Student: How does a binder grip a surface where greasy methionines, leucines and aromatic rings lie among acidic side chains? The target is a response regulator from Bacteroidota: MTMYEQTIGCFFKSILIIDDDHELLCSLRDLLVSEGYTVDTASNGREGMEKQMAKPFDLIITDIVMPEEDGLEVIMEVRSANPDTKVIAISGGGYFPSRDYLLMAKELGANLVLCKPFDSISFLSSVKRILNSIETI

The starting minibinder is: SEEERYRRQLRMMRKLLRLFRAMLERLGGDEEIKEFLDRFLDLAEEFLEAPPEDREEIMKKIMKVALEAIEYYRRMREARQ

Co-folded model of the target and the binder:
């Protein structure tokens, strides 16, 4: 029956979104939940890593150009502690970061970097691709 | 504004300093990372003393040193695997 299939289908992926922009966090969370993902949020890297360590996620989506600290440190820590967790790094608006900063995120082990602003269709396509891809790292 | 840009550059340097410390911790006080950190700190001092017109060029040098250190760190991390 459908409930039993939904229980077995709990192979759906879990996602953590880290961003200090509350409006964006809520928007992205609602979008991903509507697609069937289990989603949690954090407003900074420390909160995010506490949640990751308590229960590792399949994907972390983290802002790397926050006025606060932690975006690049999140990538570094995840690659070291939980190498199976995928990471999408989100950069801020078009005036910053520099190309070098995006390269730093990629070199630290982000699986993908997305520049704000991005549309919902492109965002969802990227999430699905990362979660369904064979990891070549 | 120029003041907003300056404050953002200062925050970036703080963020990079934390990153250097994290790399040192993970590589057990690696000597090459220490040399990168020393170069970073010299450039950071230069940045803080520089007139506004020189800041962007110094920040480019800072970002380059940080990127080189990250590339080295990645290689050392991969070599352990």
């Amino acid at each position: 029956m459908t409930m039993y299939e939904q229980t077995i289908g709990c192979f759906f992926k879990s996602i953590l979104i880290i961003d200090d922009d509350h409006e964006l966090l809520c928007s992205l969370r609602d979008l991903l939940v509507s697609e069937g993902y289990t989603v949690d949020t954090a407003s900074n890297g420390r909160e995010g890593m506490e949640k990751q360590m308590a229960k590792p996620f399949d994907l972390i989506i983290t802002d790397i150009v926050m006025p606060e600290e932690d975006g690049l440190e999140v990538i570094m820590e995840v690659r070291s502690a939980n190498p199976d967790t995928k990471v999408i790094a989100i950069s801020g608006g078009g005036y910053f970061p520099s190309r070098d900063y995006l390269l730093m995120a990629k070199e630290l082990g982000a699986n993908l970097v997305l520049c704000k602003p991005f549309d919902s269709i492109s965002f969802l396509s990227s999430v699905k691709r990362i979660l369904n891809s064979i990891e070549t790292i | 504004s120029e003041e907003e840009r300056y404050r953002r550059q200062l925050r970036m340097m703080r963020k990079l300093l934390r990153l250097f410390r994290a790399m040192l911790e993970r590589l057990g006080g690696d000597e090459e990372i220490k040399e990168f950190l020393d170069r970073f700190l010299d450039l950071a001092e230069e940045f803080l003393e520089a007139p506004p017109e020189d800041r962007e060029e110094i920040m480019k040098k800072i970002m380059k040193v940080a990127l080189e250190a990250i590339e080295y760190y990645r290689r050392m991390r991969e070599a352990r695997q």

Tutor: It has to cover the nonpolar patches while accommodating the charges, here using its first and third helices. Every structure and outcome we discuss is computed, not measured in a laboratory.

Student: The first step makes binder substitutions R8H, R11L, K15Y and R77I. R8 touches target Y95 and F96, R11 target P67, and R77 hydrogen-bonds to target L108's backbone; K15 only grazes the surface. Does the hold weaken?

Tutor: The predicted hold is about the same, so the start remains the running best. H8 and L11 meet target F96, Y15 target Y101, and I77 target S80. Gains may offset losses.

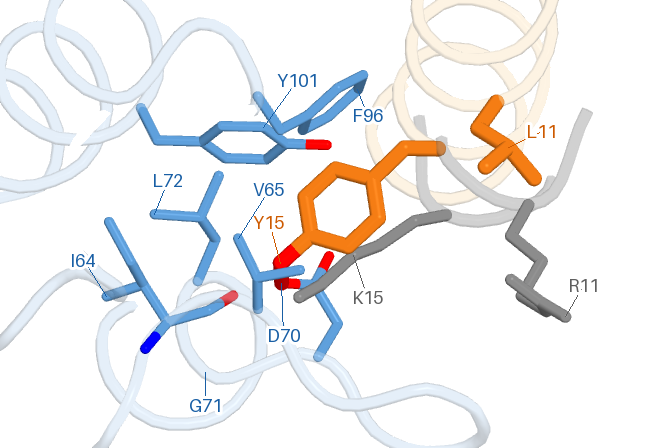
Binder K15Y and R11L near target F96 and Y101, with old side chains gray, new ones orange and target residues blue. In every panel, a dashed line is a polar contact in that particular model; the text goes by what most predictions agree on, which may be fewer bonds.

Student: R26 rests against target M76 and E77. Is binding lower or higher after R26Y?

Tutor: Essentially the same in the prediction, so it isn't kept. Y26 moves to target S80, which also gains a hydrogen bond from binder Y73, apparently an even trade.

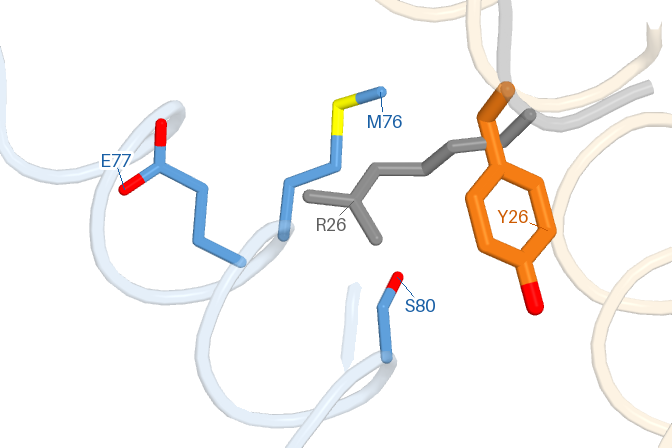
Binder R26Y with target M76, E77 and S80.

Student: Binder Y73 lies against target M76 and L108. What does Y73I do to affinity?

Tutor: It sharply reduces predicted affinity, leaving no reliable placement for the binder. A short, branched side chain probably cannot span that patch as the ring does.

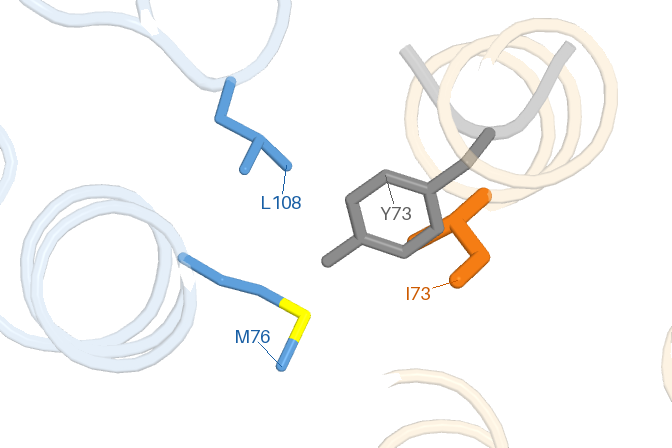
Binder Y73I with target M76 and L108.

Student: Next come R8F, I70F, Y73M and R77V. Binder I70 touches target M104, E107 and L108; the others have their starting contacts. Does this help or harm?

Tutor: It greatly harms predicted binding, and the docking is again uncertain. Losing Y73 is a plausible cause, but any of the four could contribute.

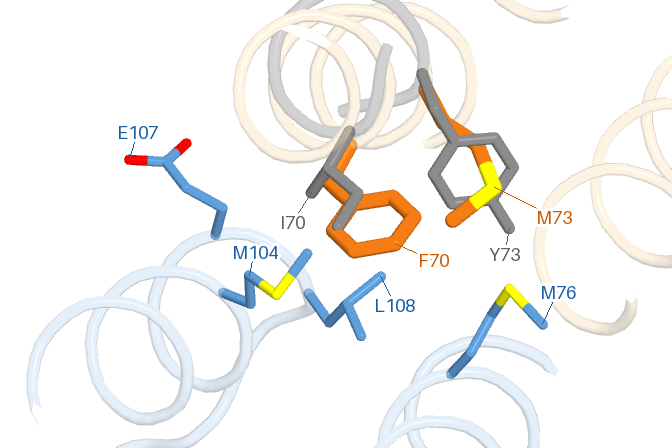
Binder I70F and Y73M with target M76, M104, E107 and L108.

Student: Would R26K with I70V, replacing those same contacts around target M76 and M104, bind weaker or stronger than the running best?

Tutor: Stronger, by prediction, and this becomes the running best. K26 forms a salt bridge with target E77, while the smaller V70 still meets target M104 and L108. The charge pairing may help, though neither substitution is tested alone.

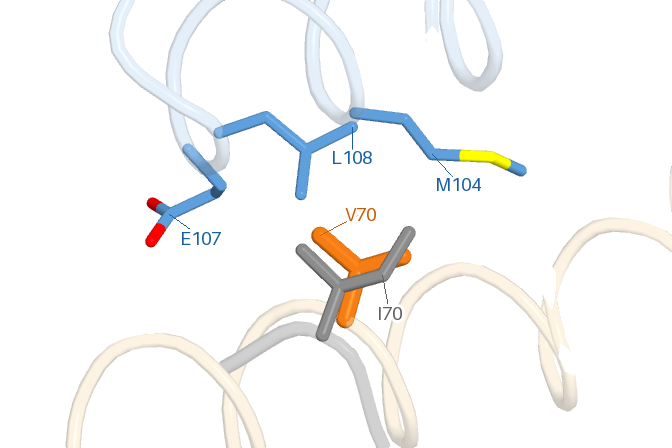
Binder I70V with target M104, E107 and L108.

Student: Binder L19 sits against target L72 and M76. Does L19M loosen the hold?

Tutor: Yes, the predicted hold drops, and leucine stays. M19 only brushes those residues, suggesting that a flexible chain fills this spot less snugly.

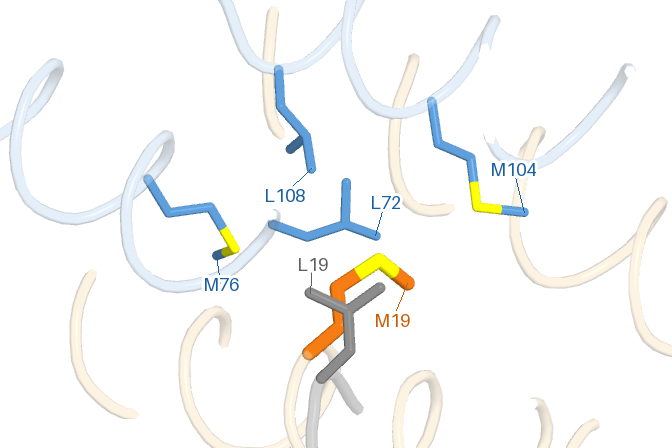
Binder L19M with target L72, M76, M104 and L108.

Student: Binder A22 touches target M76. Is binding lower or higher after A22K?

Tutor: Predicted binding is higher, giving a new running best. K22 keeps that contact and adds a salt bridge to target E77. Lysine probably suits the boundary because its stem is greasy and its tip charged.

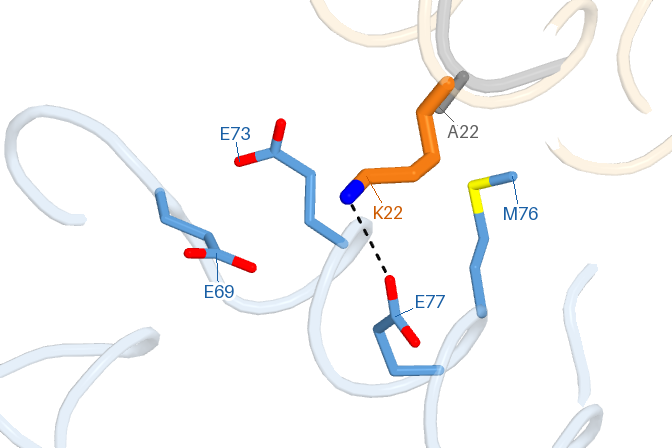
Binder A22K with target E73, M76 and E77.

Student: Binder K15 now hydrogen-bonds to target M66's backbone and pairs with target D70, while binder A66 touches target M104. What do K15R and A66L do to affinity?

Tutor: They reduce predicted affinity and are dropped. R15 keeps the backbone bond but loses the salt bridge. L66 still meets target M104, but binder L16 no longer does, perhaps through crowding.

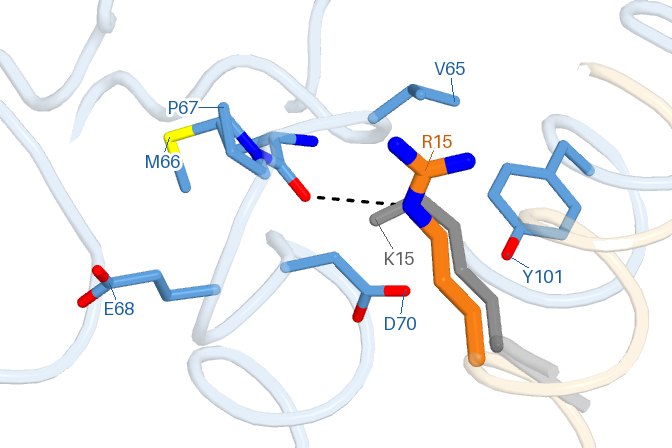
Binder K15R with target M66 and D70.

Student: Now M12Y, L16A, L19Y and R77K. M12 touches target F96 and Y101, L16 target Y101 and M104, L19 target L72, and R77 target R79 and L108. Help or harm?

Tutor: Heavy harm to predicted binding. Y19 reaches widely and hydrogen-bonds to target D70, but Y12 loses target Y101, A16 has no stable contact, and K77 loses the backbone bond. One residue's gains seemingly cannot repay disruption elsewhere.

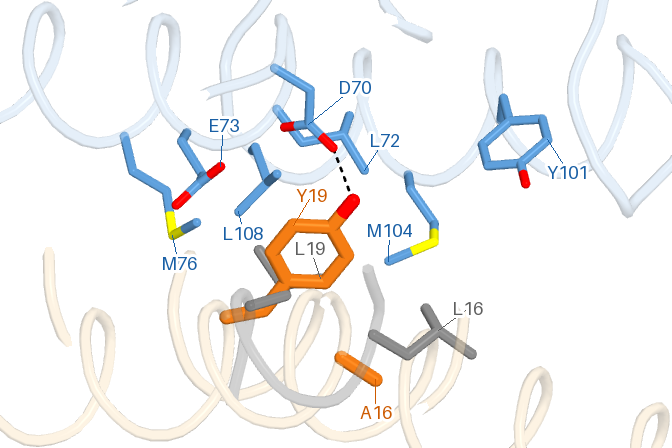
Binder L19Y and L16A with target D70, L72, Y101 and M104.

Student: Consider E2V, M59Y, M63E and K64R. Binder E2 and M59 make no lasting contact, M63 touches target D100 and Y101, and K64 skims target D100. Weaker or stronger?

Tutor: Stronger, the prediction says, and all four enter the running best. E63 hydrogen-bonds to target S98, despite the like charge of target D100 nearby, and R64 forms a salt bridge with that aspartate. V2 and Y59 stay out of contact. The polar pair is the likeliest explanation, though it isn't isolated.

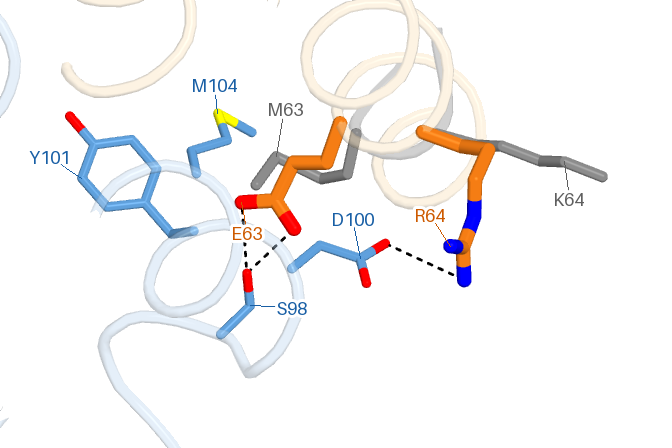
Binder M63E and K64R with target S98, D100 and Y101.

Student: Binder R77 still touches target R79 and bonds to target L108's backbone. Does R77W reduce the hold?

Tutor: No, the predicted hold hardly changes, and arginine stays. W77 rests on target S80 instead, so the backbone bond seems replaceable.

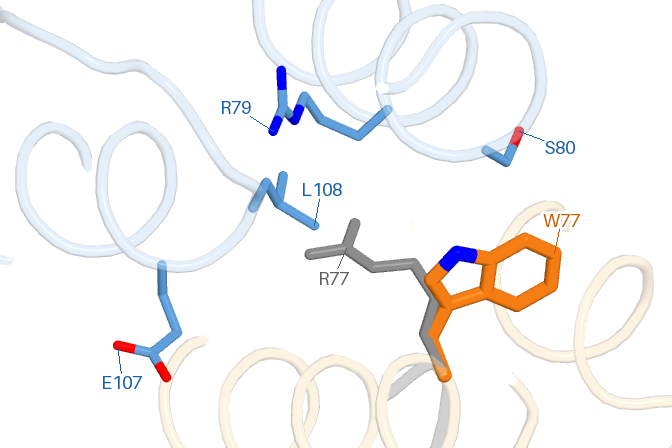
Binder R77W with target R79, S80 and L108.

Student: Binder K22 engages target M76 and E77, and binder A66 touches target M104. Is binding lower or higher after K22H with A66P?

Tutor: Far lower, as predicted. Both keep their nonpolar contacts, but H22 loses the salt bridge. Proline may also distort the third helix, so the blame cannot be divided.

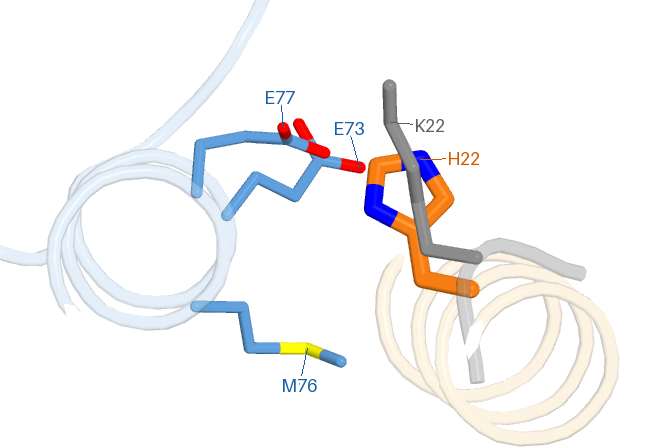
Binder K22H with target E73, M76 and E77.

Student: Binder K26 pairs with target E77 and touches target S80. What does K26I do to affinity?

Tutor: It lowers predicted affinity. I26 reaches target M76 but gives up the salt bridge, and binder R8 and M12 lose target F96. Charge probably helps here, although tyrosine's earlier tie with arginine suggests that positive charge alone isn't enough.

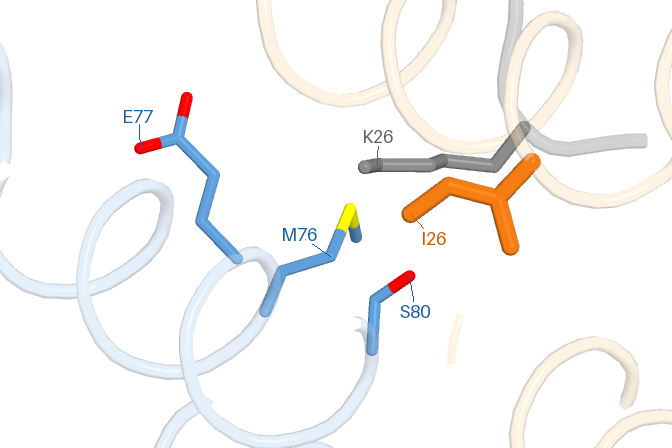
Binder K26I with target M76, E77 and S80.

Student: Binder E63 bonds to target S98, close to target D100. Does E63F help or harm?

Tutor: It severely harms predicted binding. F63 contacts target D100, Y101 and M104, but the hydrogen bond goes, as do contacts with target F96. That bond may matter more than relieving repulsion, or the ring may displace its neighbors.

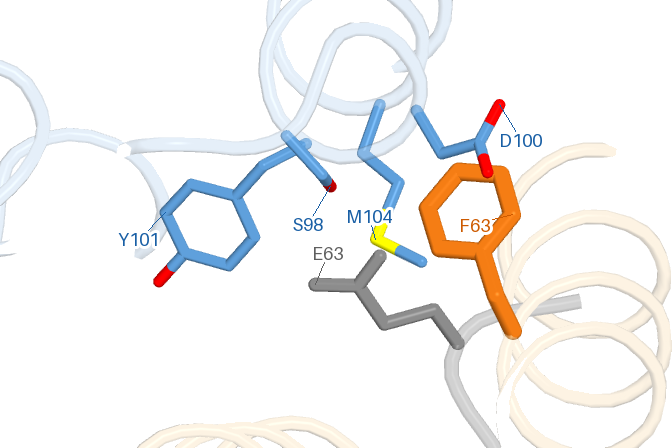
Binder E63F with target S98, D100, Y101 and M104.

Student: Binder M12 touches target V65, F96 and Y101. Would M12L bind weaker or stronger?

Tutor: Weaker, according to the prediction. L12 keeps target V65 and Y101 but misses F96, probably for lack of methionine's reach.

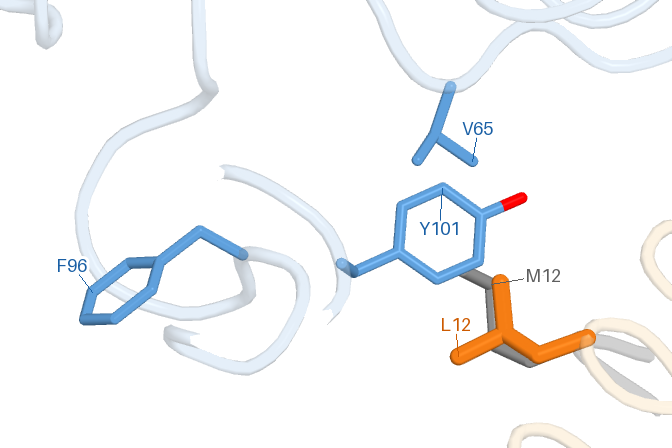
Binder M12L with target V65, F96 and Y101.

Student: Binder R8 also touches target F96, alongside M12. Does R8W with M12E weaken the hold?

Tutor: Yes, the predicted hold falls steeply. W8 shifts to target Y95, and E12 hydrogen-bonds to target Y101 but abandons the nonpolar packing. A charge in that greasy patch is probably costly, though W8 may contribute.

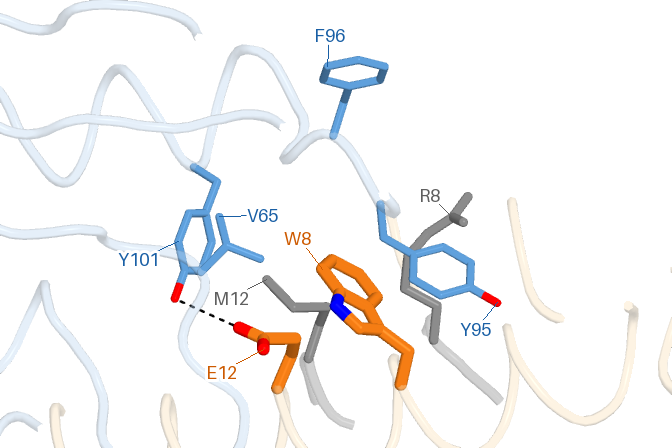
Binder M12E and R8W with target V65, Y95, F96 and Y101.

Student: Binder K15 bonds to target M66's backbone, and binder L67 touches target D100, L103 and M104. Is binding lower or higher after K15R with L67F?

Tutor: Predicted binding is much lower. R15 keeps its bond and F67 loses only target D100, so the contacts don't explain so large a drop.

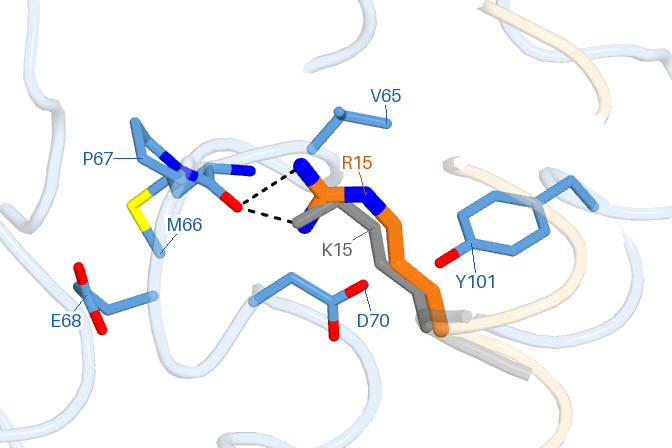
Binder K15R with target V65, M66 and D70.

Student: Which design is best overall?

Tutor: The one carrying E2V, A22K, R26K, M59Y, M63E, K64R and I70V. It has a confidently modelled interface and is predicted to bind far better than the start: SVEERYRRQLRMMRKLLRLFRKMLEKLGGDEEIKEFLDRFLDLAEEFLEAPPEDREEIYKKIERVALEAVEYYRRMREARQ

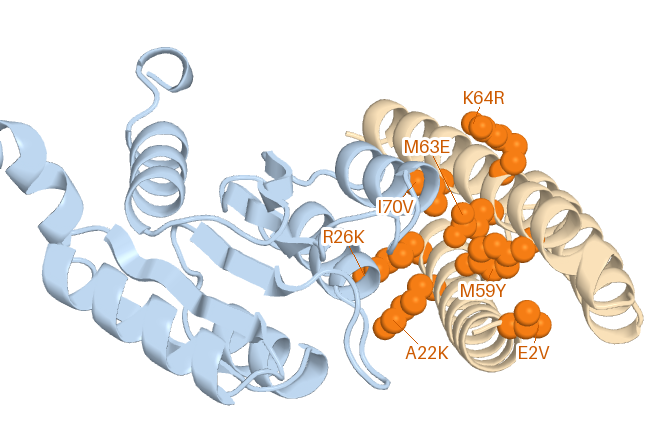
The final complex, with the target pale blue, the binder pale orange and side chains that differ from the start as orange spheres.

Student: So what does this target want?

Tutor: The predictions favor a closely fitted nonpolar center. Binder M12 reaches target V65, F96 and Y101, L19 fits target L72 and M76, and the Y73 ring covers target M76 and L108. Binder L16, A66, L67 and V70 surround target M104, although their substitutions are tested only in combinations.

Around that center, they favor polar partners: binder K22 and K26 for target E77, R64 for target D100, and E63 for target S98. Binder R18 and R74 pair with target E73 and E107, but are never varied. Binder position 77 is more tolerant.

They disfavor losing the ring at binder position 73, swapping leucine and methionine at 12 or 19, and putting nonpolar side chains in place of K26 or E63. On evidence from combinations alone, also avoid charge at 12, arginine at 15, proline at 66 and extra bulk at 66, 67 or 70.